Nanobody variants against RecX

The target is the regulatory protein RecX from Agrobacterium fabrum.

Target sequence: MEFDGEAQAVEPTSRMLSWARNSALYRLQQRMMTEKQLRDAIMRKAREKFEDIGPAQVKALGEFAVTFAYGIKALDDTAYAEITVRSGQRSGKSKRGLAQKLQIKGVARETATAALQETNDLVAAVIFARKRAFGPYRRVEPDEKRKAKEFSAFARNGFSFEIGAKVMAMTTEEAEDILSDAPL

Starting nanobody, numbered sequentially rather than by an antibody scheme: QVQLQESGGGLVQAGGSLRLSCAASERTFSKYTMGWYRQAPGKEREFVATITDDGRTYYADSVKGRFTISRDNAKNTVYLQMNSLKPEDTAVYYCAAFGFVDGDDRRYWGQGTQVTVSS

Here is the predicted structure of the unmutated complex.
């Protein structure tokens, strides 16, 4: 039996549930998502799509979508975390920056900690320096203003002072040796 | 942007084996996470197995111990070895590529290959 949504806006209508299922399917086919990402996306879009939807209905649609997605094995926050960390290492992201990203995406603390266990911030910082033409990858001689800019950039991107300083002091050859030894 | 082509499907008796292949047309294949998914008639596409760029594997419970995913980066190919096949394994099997490569958060899909397991 279909409800038209006037029942104090507590239960989602049949139309809303069908929409949430199809929206979840579409989203998960297009990209990998965490449980939180899917829930939040469904809830946000439900408020936009259904003019008279109540807060309890919105919450129920988010929960329904997540339950449905687990039922078809389309959510796995552990796999999400591990894949995200590998991609982040390849693009020069620090352990701290990746931990913050996983937290924002809604990955549980224990799951994020496990995925980050084998990260190597020295390797990541060398990749970061190469992308920014910092330290051993500079194209011009640095003045003190440039060196200060480089230290600040490492810090803002979650690298320890020790790691930043070490990378800034490297030769190009030392940096390339570090990258060639990395299993990335 | 990634083009994927599955092969190796067919008809097999219960208890038998098949090996699926998926060839990728992408130079950065080694950076991708690759996966196999399947869709039986009237059902939703479901996860079967994935293999990361560094070779870590994940399996659906229903196939664990019977299916093995592997990859050959030199040939830009991912494989699914399917042993001890059951009628409930009957489905179209799809290859997928994903994993945030170069900031791209999309999944790319092949056209699928049919696997039919007779009793």
């Amino acid at each position: 039996m279909e409800f038209d949504g006037e029942a104090q806006a507590v239960e989602p209508t049949s139309r809303m549930l069908s929409w949430a299922r199809n929206s979840a399917l579409y989203r998960l086919q297009q990209r990998m998502m965490t449980e939180k990402q899917l829930r939040d996306a469904i809830m946000r879009k439900a408020r936009e799509k259904f003019e008279d939807i109540g807060p309890a209905q919105v919450k129920a649609l988010g929960e329904f979508a997540v339950t449905f997605a687990y039922g078809i094995k389309a959510l796995d926050d552990t796999a999400y975390a591990e894949i995200t960390v590998r991609s982040g290492q390849r693009s020069g992201k620090s352990k701290r920056g990746l931990a913050q990203k996983l937290q924002i995406k809604g990955v549980a603390r224990e799951t994020a900690t496990a995925a980050l266990q084998e990260t190597n911030d020295l390797v990541a910082a060398v990749i970061f320096a190469r992308k920014r033409a910092f330290g051993p990858y500079r194209r011009v001689e640095p003045d003190e203003k440039r060196k200060a800019k480089e230290f600040s950039a490492f810090a803002r991107n979650g690298f320890s002072f020790e790691i930043g300083a070490k990378v800034m002091a490297m030769t190009t050859e030392e940096a390339e040796d570090i990258l060639s030894d990395a299993p990335l | 942007q990634v083009q994927l082509q599955e092969s190796g499907g067919g008809l097999v008796q219960a208890g038998g084996s098949l090996r699926l292949s998926c060839a990728a047309s992408e130079r950065t294949f080694s950076k991708y996470t690759m996966g196999w998914y399947r869709q039986a008639p009237g059902k939703e596409r479901e996860f079967v197995a994935t293999i990361t760029d560094d070779g870590r594997t994940y399996y659906a419970d229903s196939v664990k111990g019977r299916f093995t995913i592997s990859r050959d980066n030199a040939k830009n190919t991912v494989y699914l070895q399917m042993n001890s096949l059951k009628p409930e394994d009957t489905a179209v099997y799809y290859c997928a590529a994903f994993g945030f490569v170069d900031g791209d958060d999309r999944r790319y899909w092949g056209q699928g290959t049919q696997v039919t397991v007779s009793s």

All structures and binding outcomes here come from computation, and none has been measured.

Problem 1. In the starting binder, our first reference, Lys31 in CDR1 rests against target Arg90, and Tyr58 in CDR2 hydrogen-bonds to target Glu82. What does K31T/Y58R do?

Solution. The predicted effect is positive, and this variant becomes the reference. Thr31 keeps the Arg90 contact and adds a backbone hydrogen bond, while Arg58 forms a salt bridge with target Asp76. These gains probably outweigh the bridge that binder Arg56 loses to Glu82.

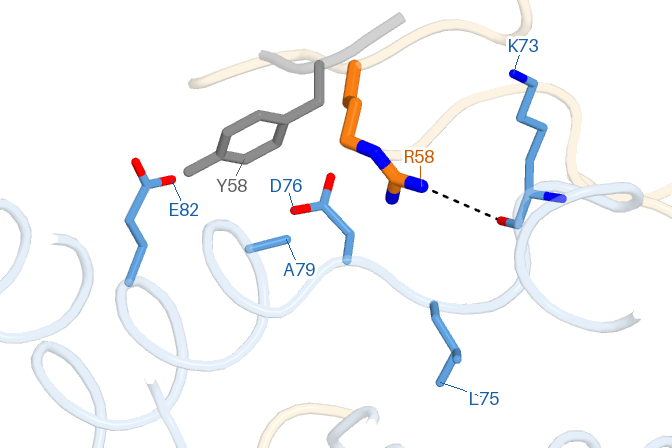
Y58R, with the old side chain gray, the new one orange, and target residues including Asp76 and Glu82 blue. These views use one predicted model apiece and draw its polar contacts as dashes; a bond that most other predictions lack is treated as absent in the text.

Problem 2. Binder Thr28 in CDR1 has no stable target contact, and Arg56 in CDR2 pairs with target Glu118. How does T28S/R56K fare?

Solution. It is predicted to improve binding, and both mutations carry forward. Lys56 forms a salt bridge with target Glu82, and binder Phe100 gains contact with target Thr84, although binder Arg58 loses its packing against target Asp76. Since Ser28 also lacks a partner, the shorter cation at 56 is the likelier contributor.

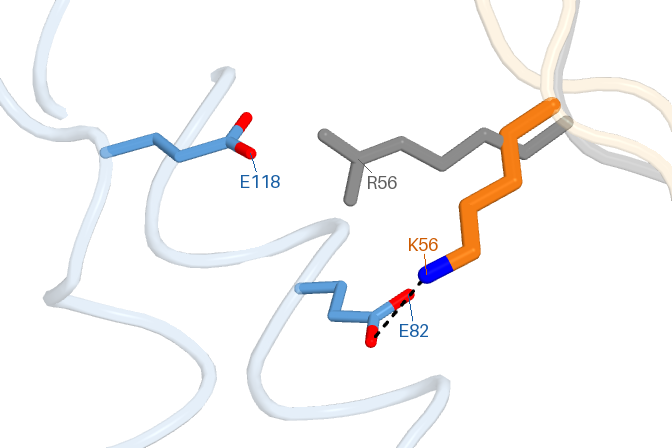
R56K with target Glu82 and Glu118.

Problem 3. In CDR3, Gly99 grazes target Ile83 and Ser87. Its neighbour Phe100 lies against target Met32, Tyr80, Ile83 and Thr84, with a backbone hydrogen bond to Ser87. What follows from G99W/F100S?

Solution. The predicted effect is strongly negative, so the reference stands. Trp99 touches Ser87, and Ser100 hydrogen-bonds to target Thr84 and Lys101. Those polar contacts probably cannot replace a ring covering a largely hydrophobic patch. Binder Arg58 also loses its bridge to target Asp76.

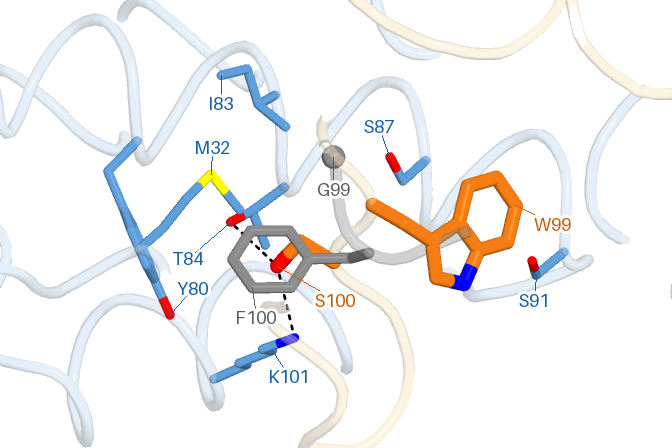
G99W/F100S with target residues including Met32, Tyr80, Thr84, Ser87 and Lys101.

Problem 4. Binder Lys56 pairs with target Glu82. Arg107 in CDR3 lies along target Gln29 through Met32 and hydrogen-bonds to the backbones of target Leu28 and Gln30. What is the effect of K56R/R107F?

Solution. The pair is predicted to impair binding severely and is dropped. The binder cannot be placed reliably, so no new contacts explain the result. Phenylalanine lacks arginine's side-chain hydrogen bonding, and Arg56 may suit Glu82 less well than lysine.

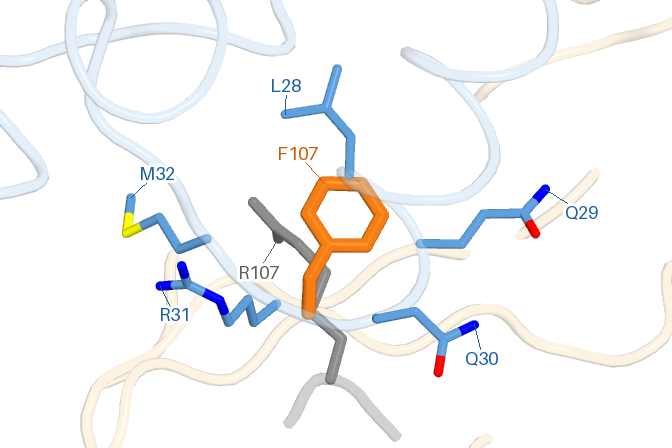
R107F with target Leu28 through Met32.

Problem 5. Binder Lys56 and Arg58 both form salt bridges with target Glu82, and Arg58 also pairs with target Asp76 and touches Ala79. What happens with K56I/R58F?

Solution. It is predicted to be very harmful, and the reference stays. No dependable binding arrangement emerges. A plausible cause is that two hydrophobic side chains leave the target's acidic patch without charged partners.

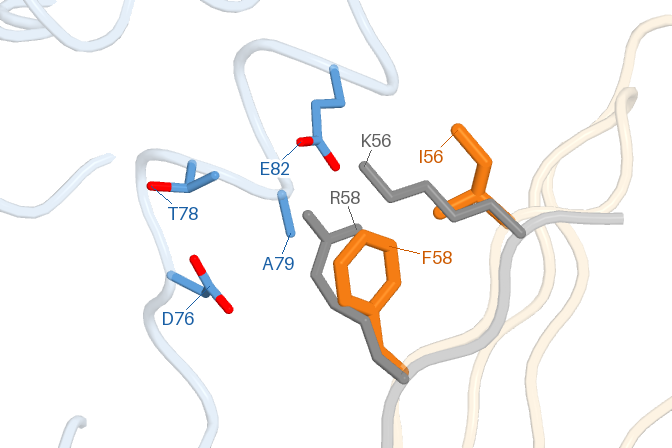
K56I/R58F with target Asp76, Thr78, Ala79 and Glu82.

Problem 6. Asp54 in CDR2 forms a salt bridge with target Arg86, while binder Phe100 covers the patch around target Tyr80. How does D54Y/F100Q compare with the reference?

Solution. The predicted effect is negative, and neither mutation is kept. Tyr54 touches Arg86 without the charge pairing, and Gln100 only brushes target Ser87. Binder Val101 picks up contacts with target Thr84 and Ser87, apparently too little to replace the phenyl ring.

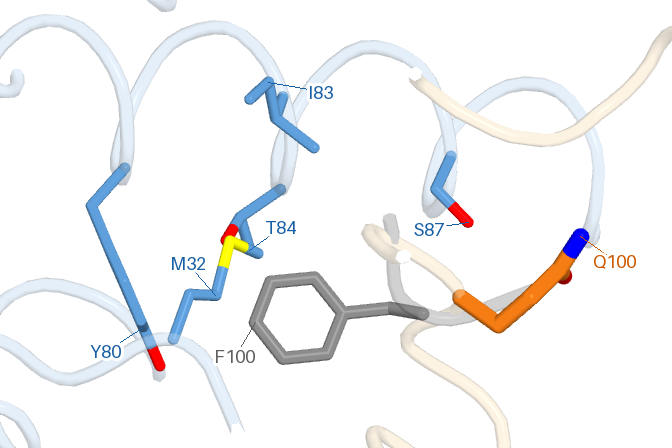
F100Q with target Met32, Tyr80, Ile83, Thr84 and Ser87.

Problem 7. Binder Thr31 meets target Arg90 through packing and a backbone hydrogen bond, and binder Arg107 runs along the target from Leu28 to Met32. What does T31E/R107T do?

Solution. It is predicted to be helpful and becomes the reference. Glu31 keeps both Arg90 contacts and adds a salt bridge. Thr107 retains only the backbone-to-backbone hydrogen bond with target Gln30, and binder Arg58 loses its bridge to target Glu82. The new charge pair may more than repay these losses, though this trial does not separate the mutations.

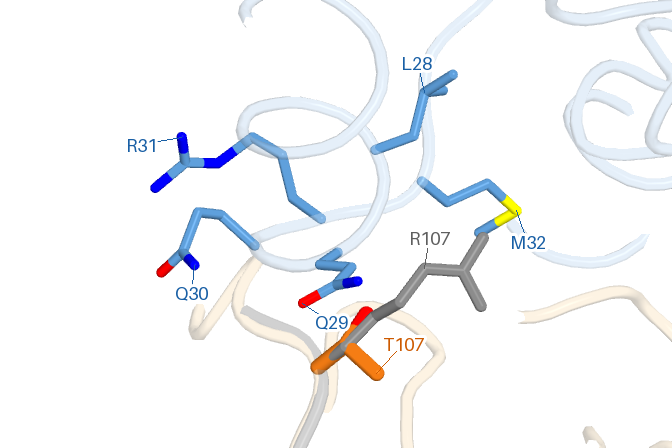
R107T with target Leu28 through Met32.

Problem 8. Binder Glu31 pairs with target Arg90, and Asp105 in CDR3 lies against target Arg31 in a salt bridge. What is expected of E31D/D105W?

Solution. A large negative effect is predicted, leaving the reference in place. The modelled complex is too uncertain to supply contacts. Position 31 keeps its charge, so suspicion falls on replacing the acid at 105 with a bulky neutral ring.

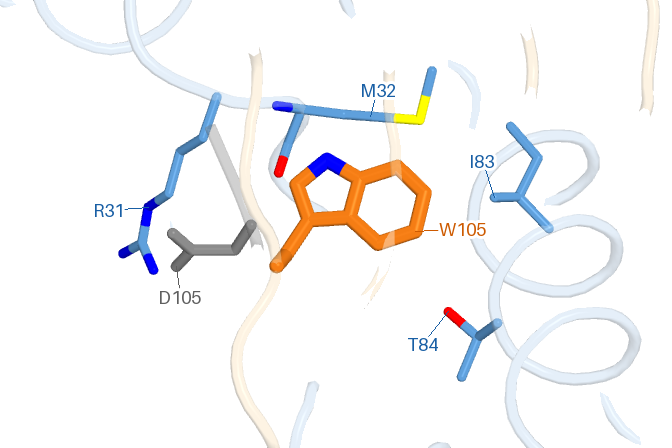
D105W with target Arg31, Met32, Ile83 and Thr84.

Problem 9. Binder Lys56 lies against target Glu82 in a salt bridge, and binder Thr107 bonds to target Gln30 through the backbone. How does K56R/T107F fare?

Solution. It is predicted to impair binding and is set aside. Phe107 contacts target Gln29 through Met32, but Arg56 switches to target Glu118 and sits near target Arg86, which probably repels it. Binder Phe100 also loses target Thr84. This variant differs from that of trial 4 only by Glu31, yet has a defined pose, suggesting that the glutamate helps anchor the binder.

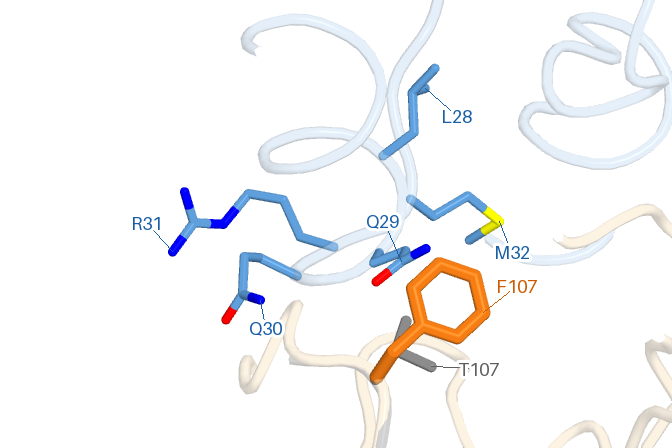
T107F with target Leu28 through Met32.

Problem 10. In CDR3, Phe98 rests on target Met32 and Asp105 pairs with target Arg31. What comes of F98Y/D105G?

Solution. The pair is predicted to be very harmful and is discarded. Without a trustworthy pose, the cause is conjecture: glycine removes a charge and may loosen the loop, while tyrosine adds a hydroxyl at a hydrophobic contact.

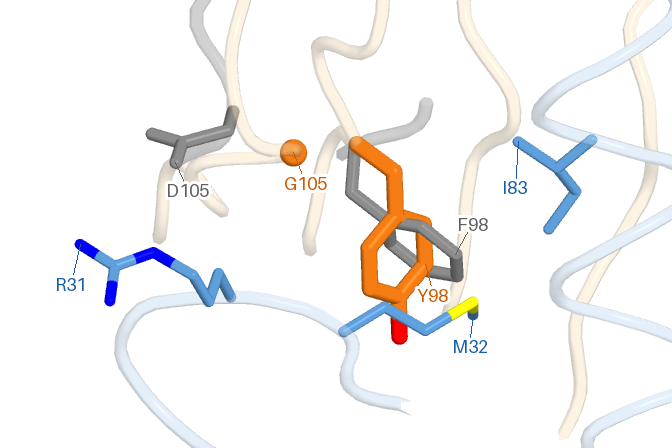
F98Y/D105G with target Arg31, Met32 and Ile83.

Problem 11. Binder Asp54 pairs with target Arg86, and binder Thr107 holds the backbone of target Gln30. What does D54Y/T107E do?

Solution. The predicted effect is strongly negative, and the reference is retained. The binder's placement is unresolved. Tyrosine gives up a salt bridge, and a new charge at 107, close in sequence to binder Asp105, might disturb CDR3.

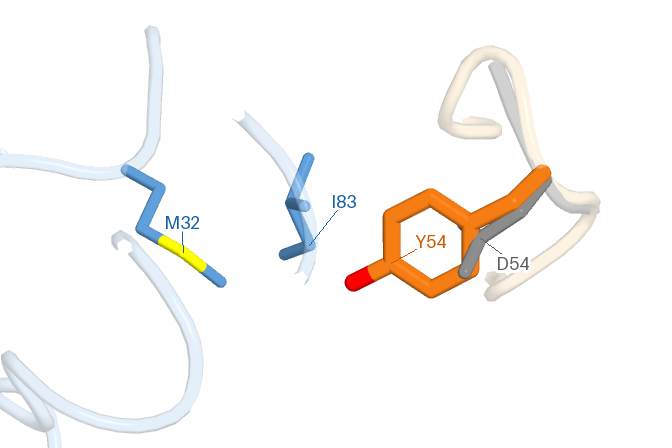
D54Y with target Met32 and Ile83, the old binder superimposed on the new pose.

Problem 12. Binder Asp54 and Thr107 again start out touching target Arg86 and Gln30, respectively. What about D54N/T107Y?

Solution. These mutations are predicted to impair binding greatly and are not kept. No convincing complex is available to show why. Asparagine preserves aspartate's shape without its charge, and a large ring at 107 may fit poorly; either could matter.

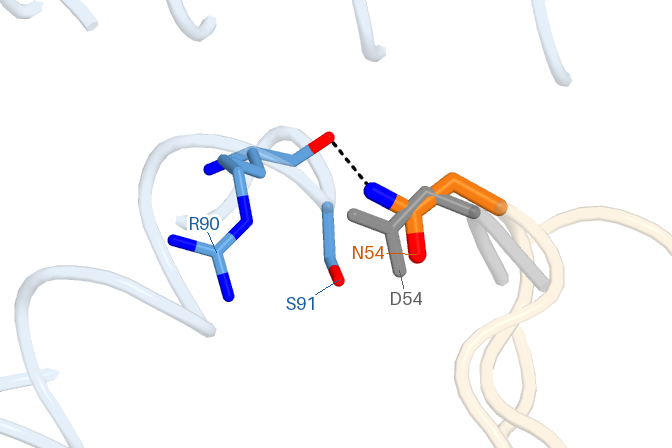
D54N with target Arg90 and Ser91, the old binder superimposed on the new pose.

Problem 13. Binder Phe100 sits against target Met32, Tyr80, Ile83 and Thr84, while Arg106 in CDR3 only skims target Gln30 and Arg31. What is the effect of F100W/R106N?

Solution. It is predicted to be very harmful, so the reference holds. The pose is uncertain. Tryptophan may be too large for the patch, or Arg106 may support the loop's shape despite its slight contact.

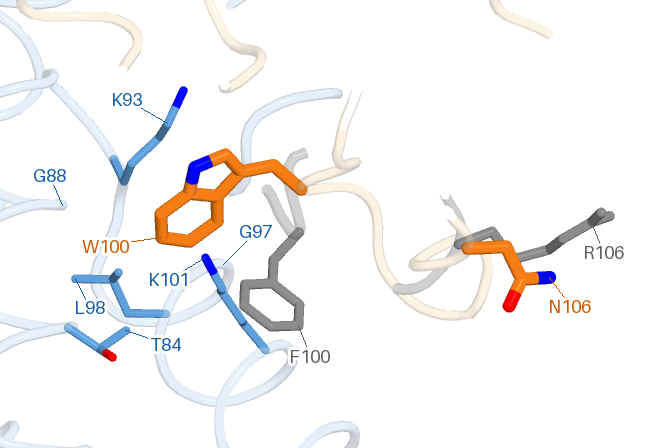
F100W/R106N with target residues including Thr84, Lys93 and Lys101, the old binder overlaid on the new pose.

Problem 14. Binder Glu31 and Asp105 form salt bridges with target Arg90 and Arg31, respectively. How does E31T/D105G compare?

Solution. The predicted effect is large and negative, and the variant is dropped. It finds no well-defined position on the target, plausibly because both arginines lose an acidic partner. Earlier references accommodate Thr31, whereas every trial replacing Asp105 fares badly, though always alongside another mutation.

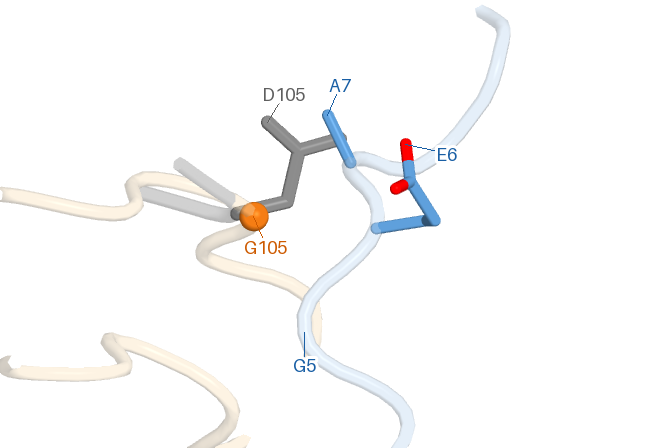
D105G with target Gly5, Glu6 and Ala7, the old binder overlaid on the new pose.

Problem 15. Binder Gly99 has only glancing contact with target Ile83, Ser87 and Arg90, as does binder Arg106 with target Gln30 and Arg31. What does G99N/R106W do?

Solution. It is predicted to impair binding sharply, and the reference remains. No reliable pose results, and the sparse original contacts do not explain the loss. CDR3 may need glycine's small size or backbone freedom, or may depend on Arg106.

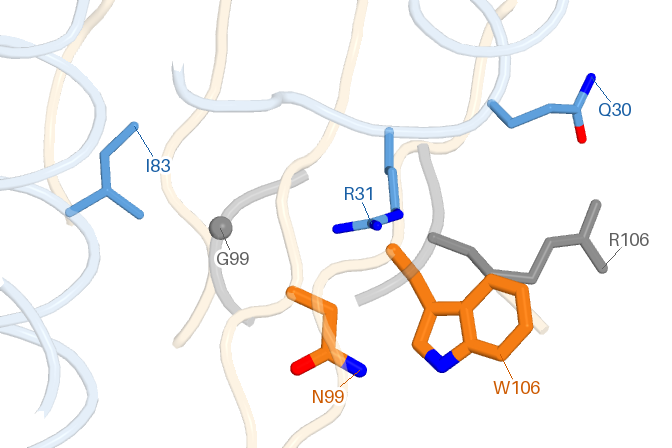
G99N/R106W with target Gln30, Arg31 and Ile83.

Problem 16. Binder Glu31 and Asp54 pair with target Arg90 and Arg86, respectively, one helical turn apart. What follows from E31D/D54Y?

Solution. The pair is predicted to be harmless, with no clear gain, so the reference is unchanged. Asp31 preserves the Arg90 contacts, including the salt bridge, and Tyr54 still lies against Arg86. The charge at 54 seems dispensable here, perhaps because binder Asp53 also pairs with Arg86. This points toward the partner mutations as the main trouble in trials 6, 8 and 11.

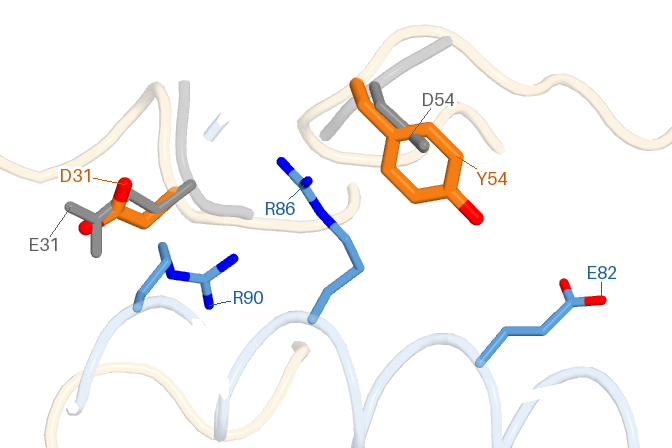
E31D/D54Y with target Glu82, Arg86 and Arg90.

Problem 17. Binder Glu31 pairs with target Arg90, and binder Phe100 covers the patch containing target Met32 and Tyr80. How does E31W/F100V fare?

Solution. It is predicted to be very harmful and is not adopted. The complex is too poorly defined to interpret, but tryptophan cannot form the salt bridge, and valine is probably too short to span the patch.

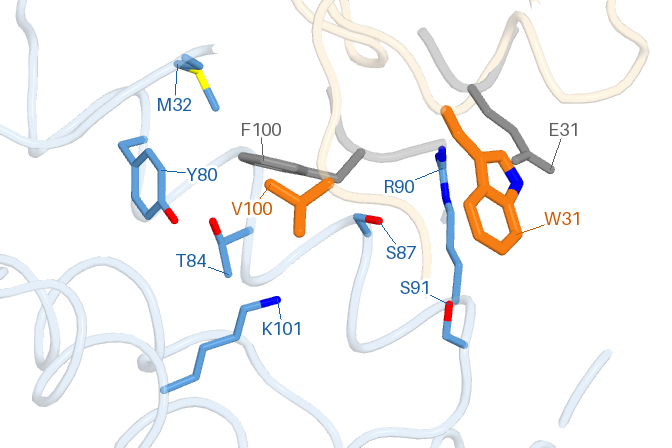
E31W/F100V with target residues including Met32, Tyr80, Thr84 and Arg90.

The best design overall is the reference from trial 7. It carries T28S/K31E/R56K/Y58R/R107T relative to the start and is predicted to bind far better, with a confidently modelled interface.

Final sequence: QVQLQESGGGLVQAGGSLRLSCAASERSFSEYTMGWYRQAPGKEREFVATITDDGKTRYADSVKGRFTISRDNAKNTVYLQMNSLKPEDTAVYYCAAFGFVDGDDRTYWGQGTQVTVSS

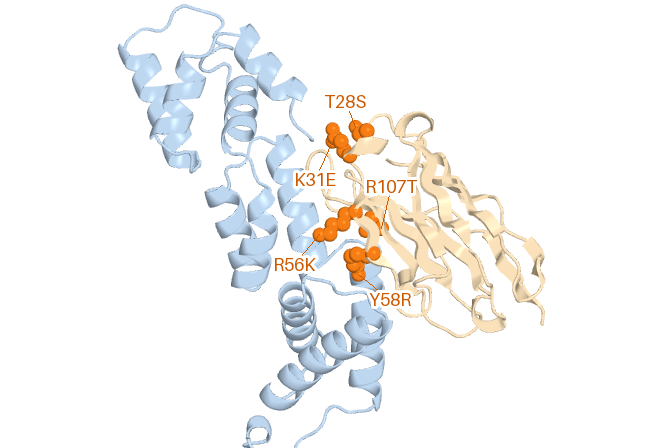
The whole final complex, with the target pale blue, the binder pale orange, and side chains that differ from the start as orange spheres.

The predictions favor a binder that matches this target's charges patch by patch. Acids at binder positions 31, 53 and 105 meet the target's arginines: glutamate or aspartate at 31 for Arg90, and aspartates at 53 for Arg86 and Arg90 and at 105 for Arg31. Binder Asp54 adds another bridge, though tyrosine can be tolerated there. Binder Lys56 and Arg58 answer target Glu82 and Asp76, with lysine apparently preferred to arginine at 56.

The favored hydrophobic centre is binder Phe100 on target Met32, Tyr80, Ile83 and Thr84, flanked by binder Phe98 and Thr33. At binder position 107, threonine suffices for the backbone bond to target Gln30. Framework residues Glu44, Phe47 and Trp109 contact target Arg21, Lys73 and Gln29, respectively, but no trial varies them.

Because the mutations come in pairs, single-position preferences remain inferences. With that caution, the predictions argue against replacing binder Phe100, removing the acid at 105, making 56 and 58 hydrophobic, putting an aromatic or acidic side chain at 107, or assuming that Gly99 and Arg106 are free to change because they make so little contact.